The binder covers a largely helical face of a histidine kinase from Desulfobacteria, possibly a single domain of that protein. The face has a hydrophobic centre, with lysines at one end and aspartates at the other.

Target sequence: MRNLRLNYDTLVKISRFLLKSKDPEKIIKMMVESIQSTLESKGCGLFLINPQTKQLEIASSVGLSQDYLKKGPVSTLRSIADSLKEGPVAIYDVSDDPRIQYPEEAIKEGIASILSVPIMMGDQVIGAVRVYMAEKCEWTLDDVNFVQALAQIAGILIEMTRLYQGQKEYIEILSTLIESPDL

Starting sequence of the 66-residue minibinder: EEDFLEEAARRLRERLSKRKPKTRSQKRSRVLVVMAVLVVVLFSDDIDIDDAVDEGEEIFDEILSQ

Predicted structure:
Amino acid sequence: MRNLRLNYDTLVKISRFLLKSKDPEKIIKMMVESIQSTLESKGCGLFLINPQTKQLEIASSVGLSQDYLKKGPVSTLRSIADSLKEGPVAIYDVSDDPRIQYPEEAIKEGIASILSVPIMMGDQVIGAVRVYMAEKCEWTLDDVNFVQALAQIAGILIEMTRLYQGQKEYIEILSTLIESPDL
Amino acid sequence: EEDFLEEAARRLRERLSKRKPKTRSQKRSRVLVVMAVLVVVLFSDDIDIDDAVDEGEEIFDEILSQ
């Protein structure tokens, strides 16, 4: 009886520690806000590809209207994956660049220039960080490198979150088996 | 006391601002250090906030001293 009670208490403690929620949303929000503040941009968005729908979905943004977010970010695996595999895309003028998908919506939103940087997990593109300027911007290598480094941190964050969630689900199954001695 | 990530960010931003980064590159490095530390804090237990902030400070001091 004493050994069983001690073992149960230890397993309960371990299970509670390992089942703690690890939610990246606040870090992603702080990252997007920091980019906007540091680059003095109009807006910034972090987008992740939903593995089920293959659509690009907003994870966090600042300085962008809900109307633009519903219309501007168009999630297609072809459009995002193809361009992002080649690295960052720097658009000096949204009104004069054939790569911009919705130039009229961007202009209506007050956007003149865009930097889009892929978020990578290994060799796989899993999303993008996009910086939106209200005026034409000649993106420097230092600007690109700064956003790219943050995109790498975001990729690590998402990868660790996904790995942790898989372990948590396994531990939850084990915890259920421990508490259900009949079945 | 409610959010360990917000507290870690607040402490680290305050300490790194006291180092008075002057160049654009130094100010950008501050952001990178803060974000990296927040990832560490998220995947560590809550009692590591002070250690994570101290390590972030040391990394930033090395960046400034280059």

Every structure and binding outcome described here is computed, and none is measured.

The binder's second helix lies across target M30, F146, L150 and L157, reaching from D142 and D143 at one end to K22 at the other. Its first helix meets target K26, I27 and M30. Each design is compared with the parent sequence, the best found up to that point. All substitutions are in the binder.

With L5V+L32I, predicted binding is reduced. V5, in the first helix, keeps the contact with target I27 and adds M30. I32, in the second, meets target F146, A149 and L150 just as leucine does. These contacts do not explain the decline.

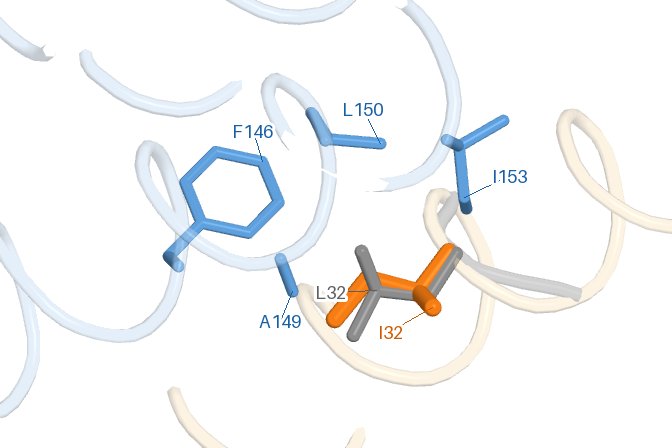
L32I beside target F146, A149, L150 and I153, with the old side chain gray, the new one orange and target residues blue. Throughout, dashed lines are the polar contacts of just the one model drawn; the text counts only contacts that most of the models share.

The modelled interface deteriorates with R13T+F43W. Position 13 loses a marginal contact with target S34. F43, at the end of the second helix, rests against target K22, L157, M160, T161 and Y164, and tryptophan keeps all but L157. The larger ring may fit this patch less closely.

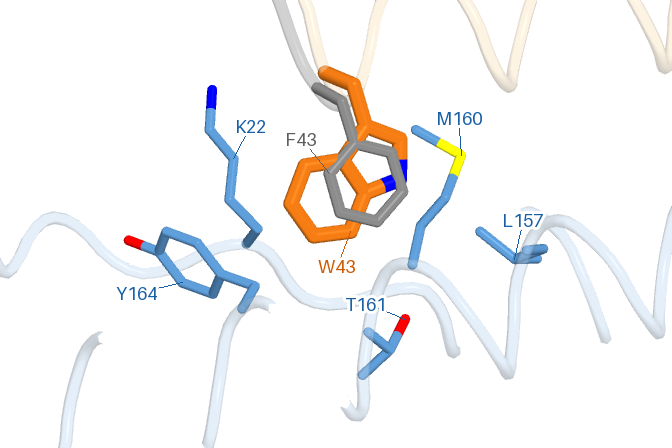
F43W with target K22, L157, M160, T161 and Y164.

A9T+L32D greatly reduces predicted binding, and the binder can no longer be placed reliably. In the parent, A9 only grazes target M30, whereas L32 covers F146, A149 and L150. The cost of burying a carboxylate on this nonpolar surface is a likely cause.

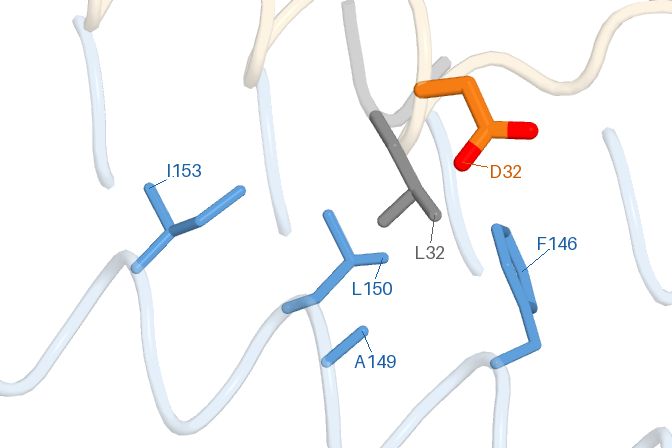
L32D, overlaid on the parent's pose, with target F146, A149, L150 and I153.

For R28W+D45L, the modelled interface deteriorates sharply, leaving the binding position uncertain. R28 forms a salt bridge with target D143, hydrogen-bonds to the D142 backbone and touches F146. Tryptophan cannot reproduce that polar network, although the change to loop residue D45, beside target F17, may also contribute.

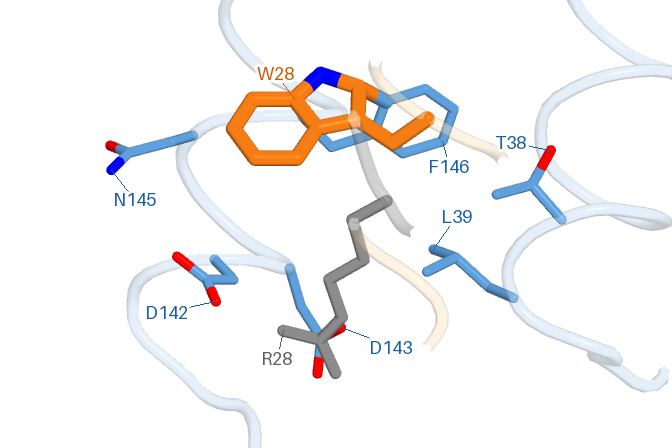
R28W with target T38, L39, D142, D143, N145 and F146.

R28F+M35L also reduces predicted binding greatly, with no dependable model of the complex. Phenylalanine offers no hydrogen bond to the target's aspartates. M35 normally reaches among target M30, M31, L150 and I153, where a shorter, branched leucine may fit poorly.

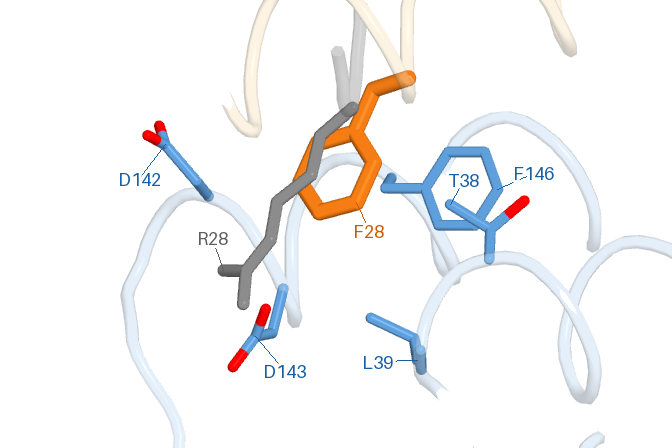
R28F with target T38, L39, D142, D143 and F146.

Under L5G+L32E, predicted binding falls steeply and the binder's placement is unresolved. Glycine removes the side chain that meets target I27 and may loosen the first helix. Glutamate, like aspartate, brings charge to the position facing target F146 and L150.

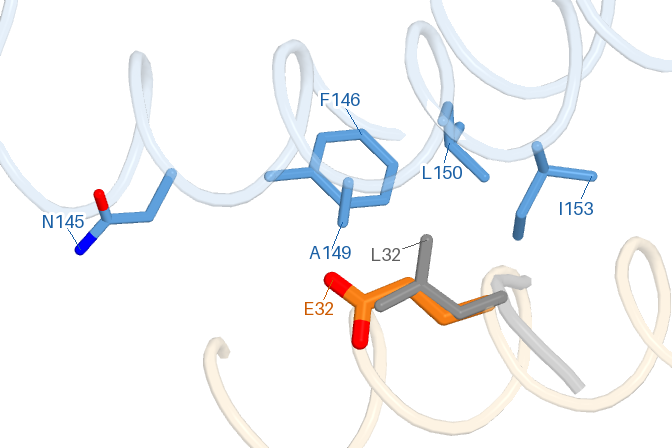
L32E with target N145, F146, A149, L150 and I153.

V31M+M35H makes the modelled interface much worse. M31 of the binder keeps valine's contact with target F146 but loses L150. H35 retains methionine's neighbours and adds hydrogen bonds to target S34 and the backbone of target M30 and M31. Those bonds may not repay the burial of a polar ring.

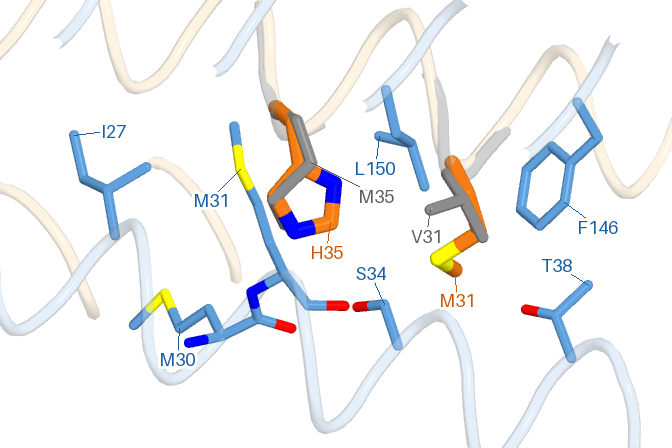
M35H and V31M with target I27, M30, M31, S34, T38, F146 and L150.

With R13I+R28K, predicted binding is greatly reduced. I13 makes no persistent contact. K28 forms salt bridges with target D142 and D143 and still touches F146, but arginine's hydrogen bond to the D142 backbone disappears, and binder E6 leaves target M30. Keeping the positive charge at position 28 is not sufficient in this design.

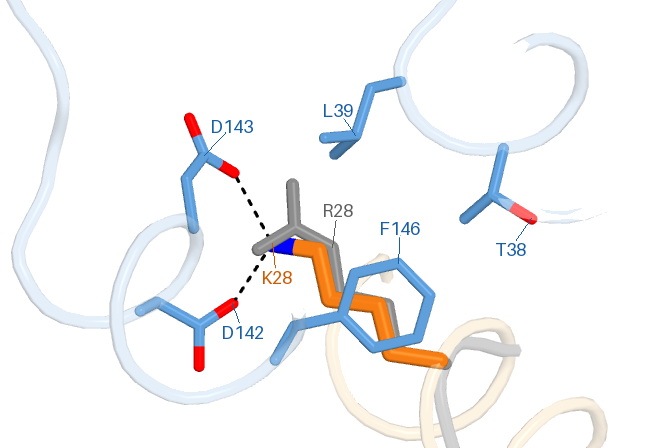
R28K with target T38, L39, D142, D143 and F146.

The modelled interface deteriorates severely with D3E+F43T, which yields no trustworthy arrangement. Glutamate preserves the charge that D3 presents to target K26. Threonine is the more drastic change, and is probably too small and polar to cover the patch from target L157 to Y164.

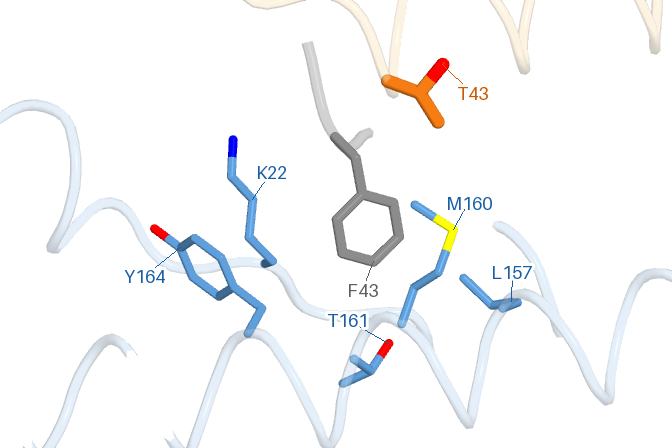
F43T, overlaid on the parent's pose, with target K22, L157, M160, T161 and Y164.

L32I+L42H improves predicted binding and becomes the parent sequence. I32 again keeps leucine's partners. H42 preserves the contacts with target K22 and I27, including a hydrogen bond from its own backbone, and adds one to the K22 backbone. Histidine plausibly suits this edge, where a target loop offers a polar partner, but neither substitution is tested alone. Elsewhere, binder R28 gains a salt bridge with target D142 and L38 meets target M30, while V31 leaves target L150 and E6 leaves M30.

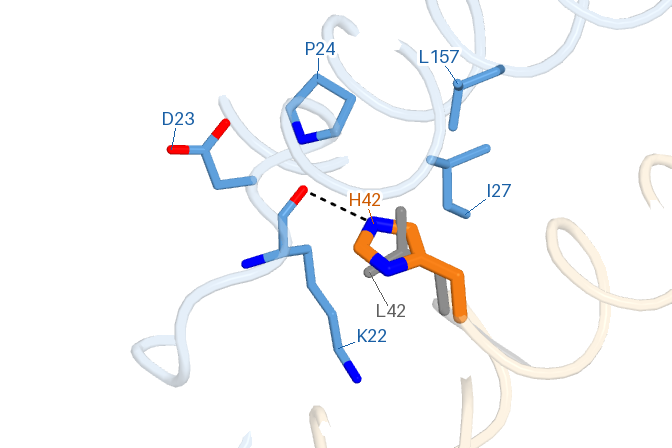
L42H with target K22, D23, P24, I27 and L157.

With A9F+R28Y, the modelled interface improves, and both substitutions are carried forward. F9 lies against target M30, which alanine hardly reaches. Y28 gives up arginine's salt bridges but contacts target T38, L39, D142 and F146 and hydrogen-bonds to D143. Binder R24 now forms a salt bridge with D143, while E6 trades target K26 for M30. Tyrosine's hydroxyl may distinguish it from phenylalanine and tryptophan, though those designs have a different parent and different companion substitutions, and F9 may account for the gain.

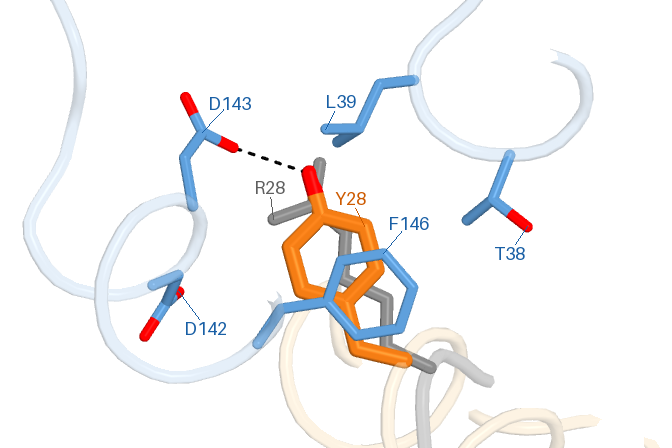
R28Y with target T38, L39, D142, D143 and F146.

Predicted binding is reduced by V34I+L38A. Neither valine nor isoleucine at position 34 contacts the target consistently. L38 brushes target I27 and M30, and alanine only I27. Such faint contacts explain little, and altered packing within the binder is another possibility.

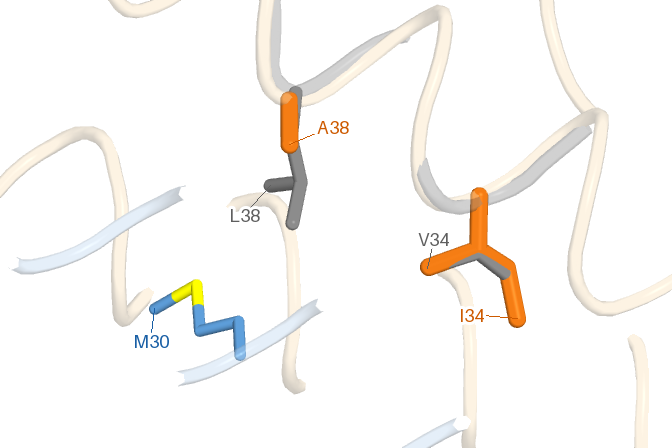
L38A and V34I near target M30.

E6K+F43L worsens the modelled interface. K6 loses glutamate's contact with target M30, and L43 retains only target M160 from phenylalanine's broad patch. Binder V39 picks up target I153 and L157, but this apparently does not make up for the losses.

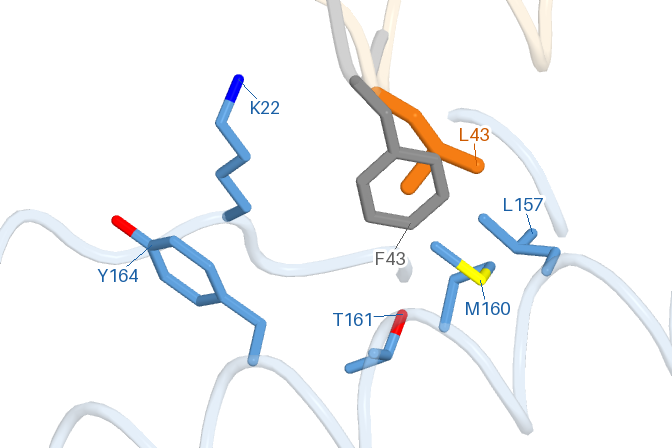
F43L with target K22, L157, M160, T161 and Y164.

For E6K+A36G, predicted binding is greatly reduced, and no reliable complex emerges. A36 has only a glancing contact with target I153. Because E6K also occurs in the milder decline just described, suspicion falls on glycine, which could destabilize the middle of the second helix.

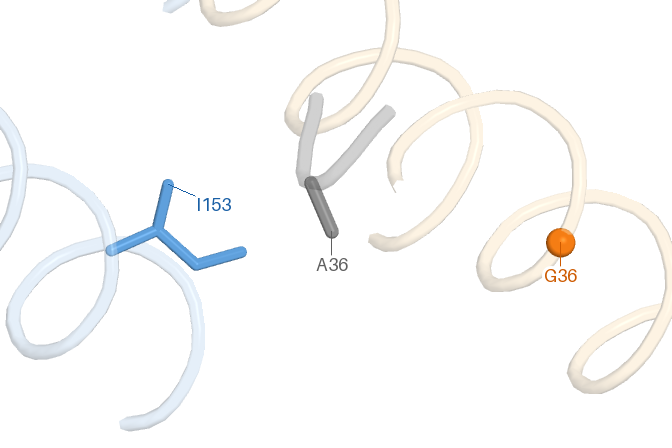
A36G, overlaid on the parent's pose, beside target I153.

R24H+M35K causes a large deterioration in the modelled interface, and the binder's position becomes uncertain. R24 hydrogen-bonds to target T140, touches D142 and pairs with D143, a network that the shorter, mostly neutral histidine is unlikely to maintain. Lysine also introduces charge where M35 nestles against target M30, M31 and L150.

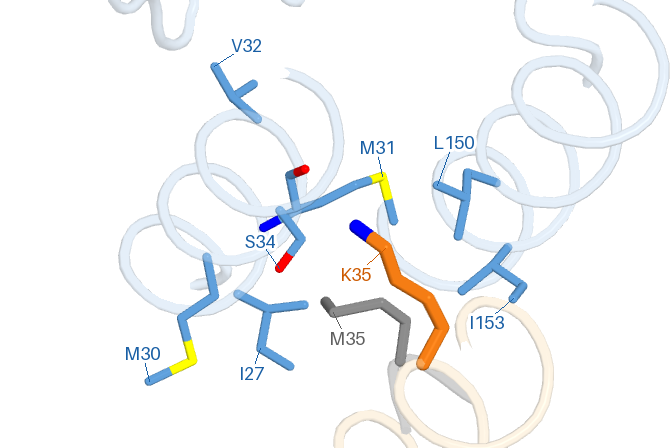
M35K, overlaid on the parent's pose, with target I27, M30, M31, V32, S34, L150 and I153.

With R24W+D45Y, predicted binding drops sharply. W24 only skims target D142, losing arginine's bonds to T140 and D143. Y45 touches target F17 but gives up the salt bridge that D45 makes with K22 in this parent. Removing charge pairs at both ends of the interface probably explains the drop.

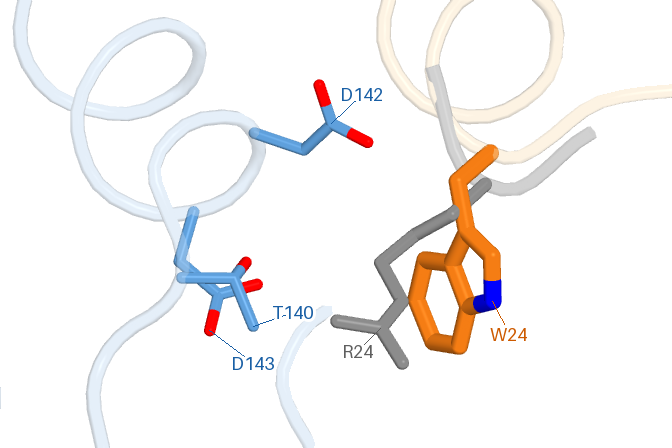
R24W with target T140, D142 and D143.

The modelled interface deteriorates with D3E+H42F. E3 loses the salt bridge to target K26, although binder E6 takes one up. F42 extends to target D23, P24 and L157 but lacks histidine's hydrogen bond to the K22 backbone, and neighbouring F43 loses touch with K22. Broader contact at position 42 does not offset these changes.

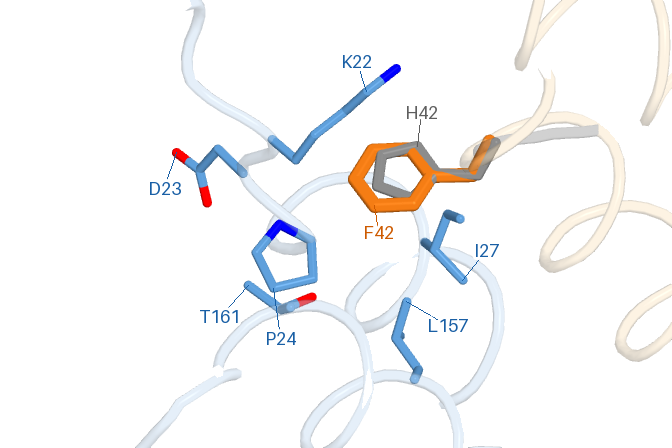
H42F with target K22, D23, P24, I27, L157 and T161.

F9Y+V31T reduces predicted binding. Y9 stays against target M30 and adds a hydrogen bond to S34. T31 keeps target F146, meets S34 and hydrogen-bonds to T38, which valine merely touches. The contacts alone do not explain the result, though the new hydroxyls may cost more to strip of water than their bonds return.

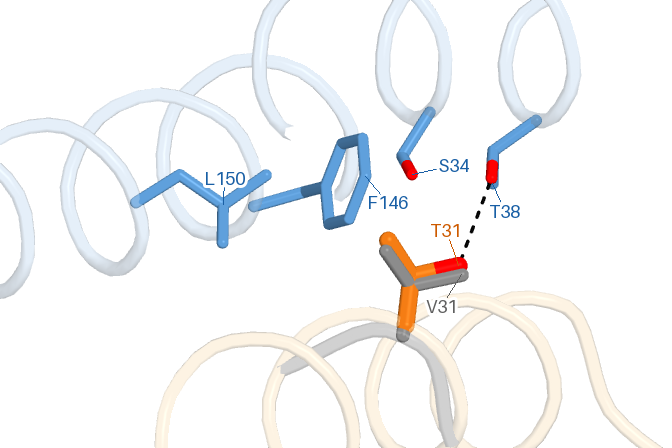
V31T with target S34, T38, F146 and L150.

The best design overall carries A9F+R28Y+L32I+L42H. Its interface is modelled with confidence, and its predicted binding is improved over the starting sequence.

Final sequence: EEDFLEEAFRRLRERLSKRKPKTRSQKYSRVIVVMAVLVVVHFSDDIDIDDAVDEGEEIFDEILSQ

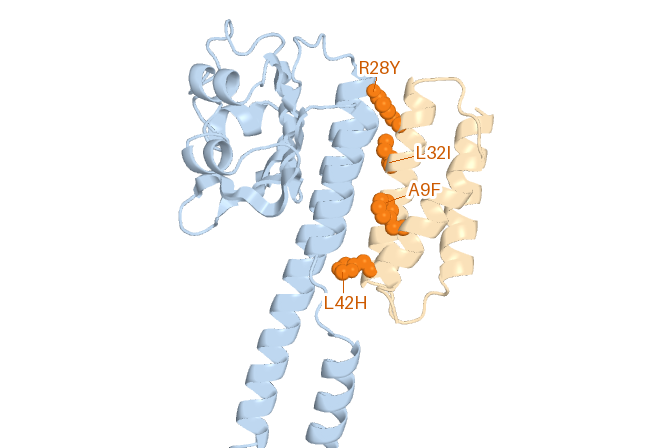
The final complex, with the target pale blue, the binder pale orange and side chains that differ from the start as orange spheres.

Because substitutions come in pairs, preferences at single positions remain inferences. The predictions favor a nonpolar centre on the binder's second helix: valine at 31 and leucine or isoleucine at 32 against target F146, and methionine at 35 against target M30, M31 and L150. They favor phenylalanine at 43 for the patch from target L157 to Y164, and phenylalanine at 9 over target M30, together with tyrosine at 28.

At the edges, the favored side chains have specific polar partners. Binder R24 and Y28 engage target D143, H42 and D45 engage target K22, and D3 pairs with target K26. The predictions argue against charged or polar residues in the centre, glycine in the helices, resizing F43, and giving up the charge pairs at the ends. Extra hydrogen bonds or wider contact do not by themselves make a better modelled interface.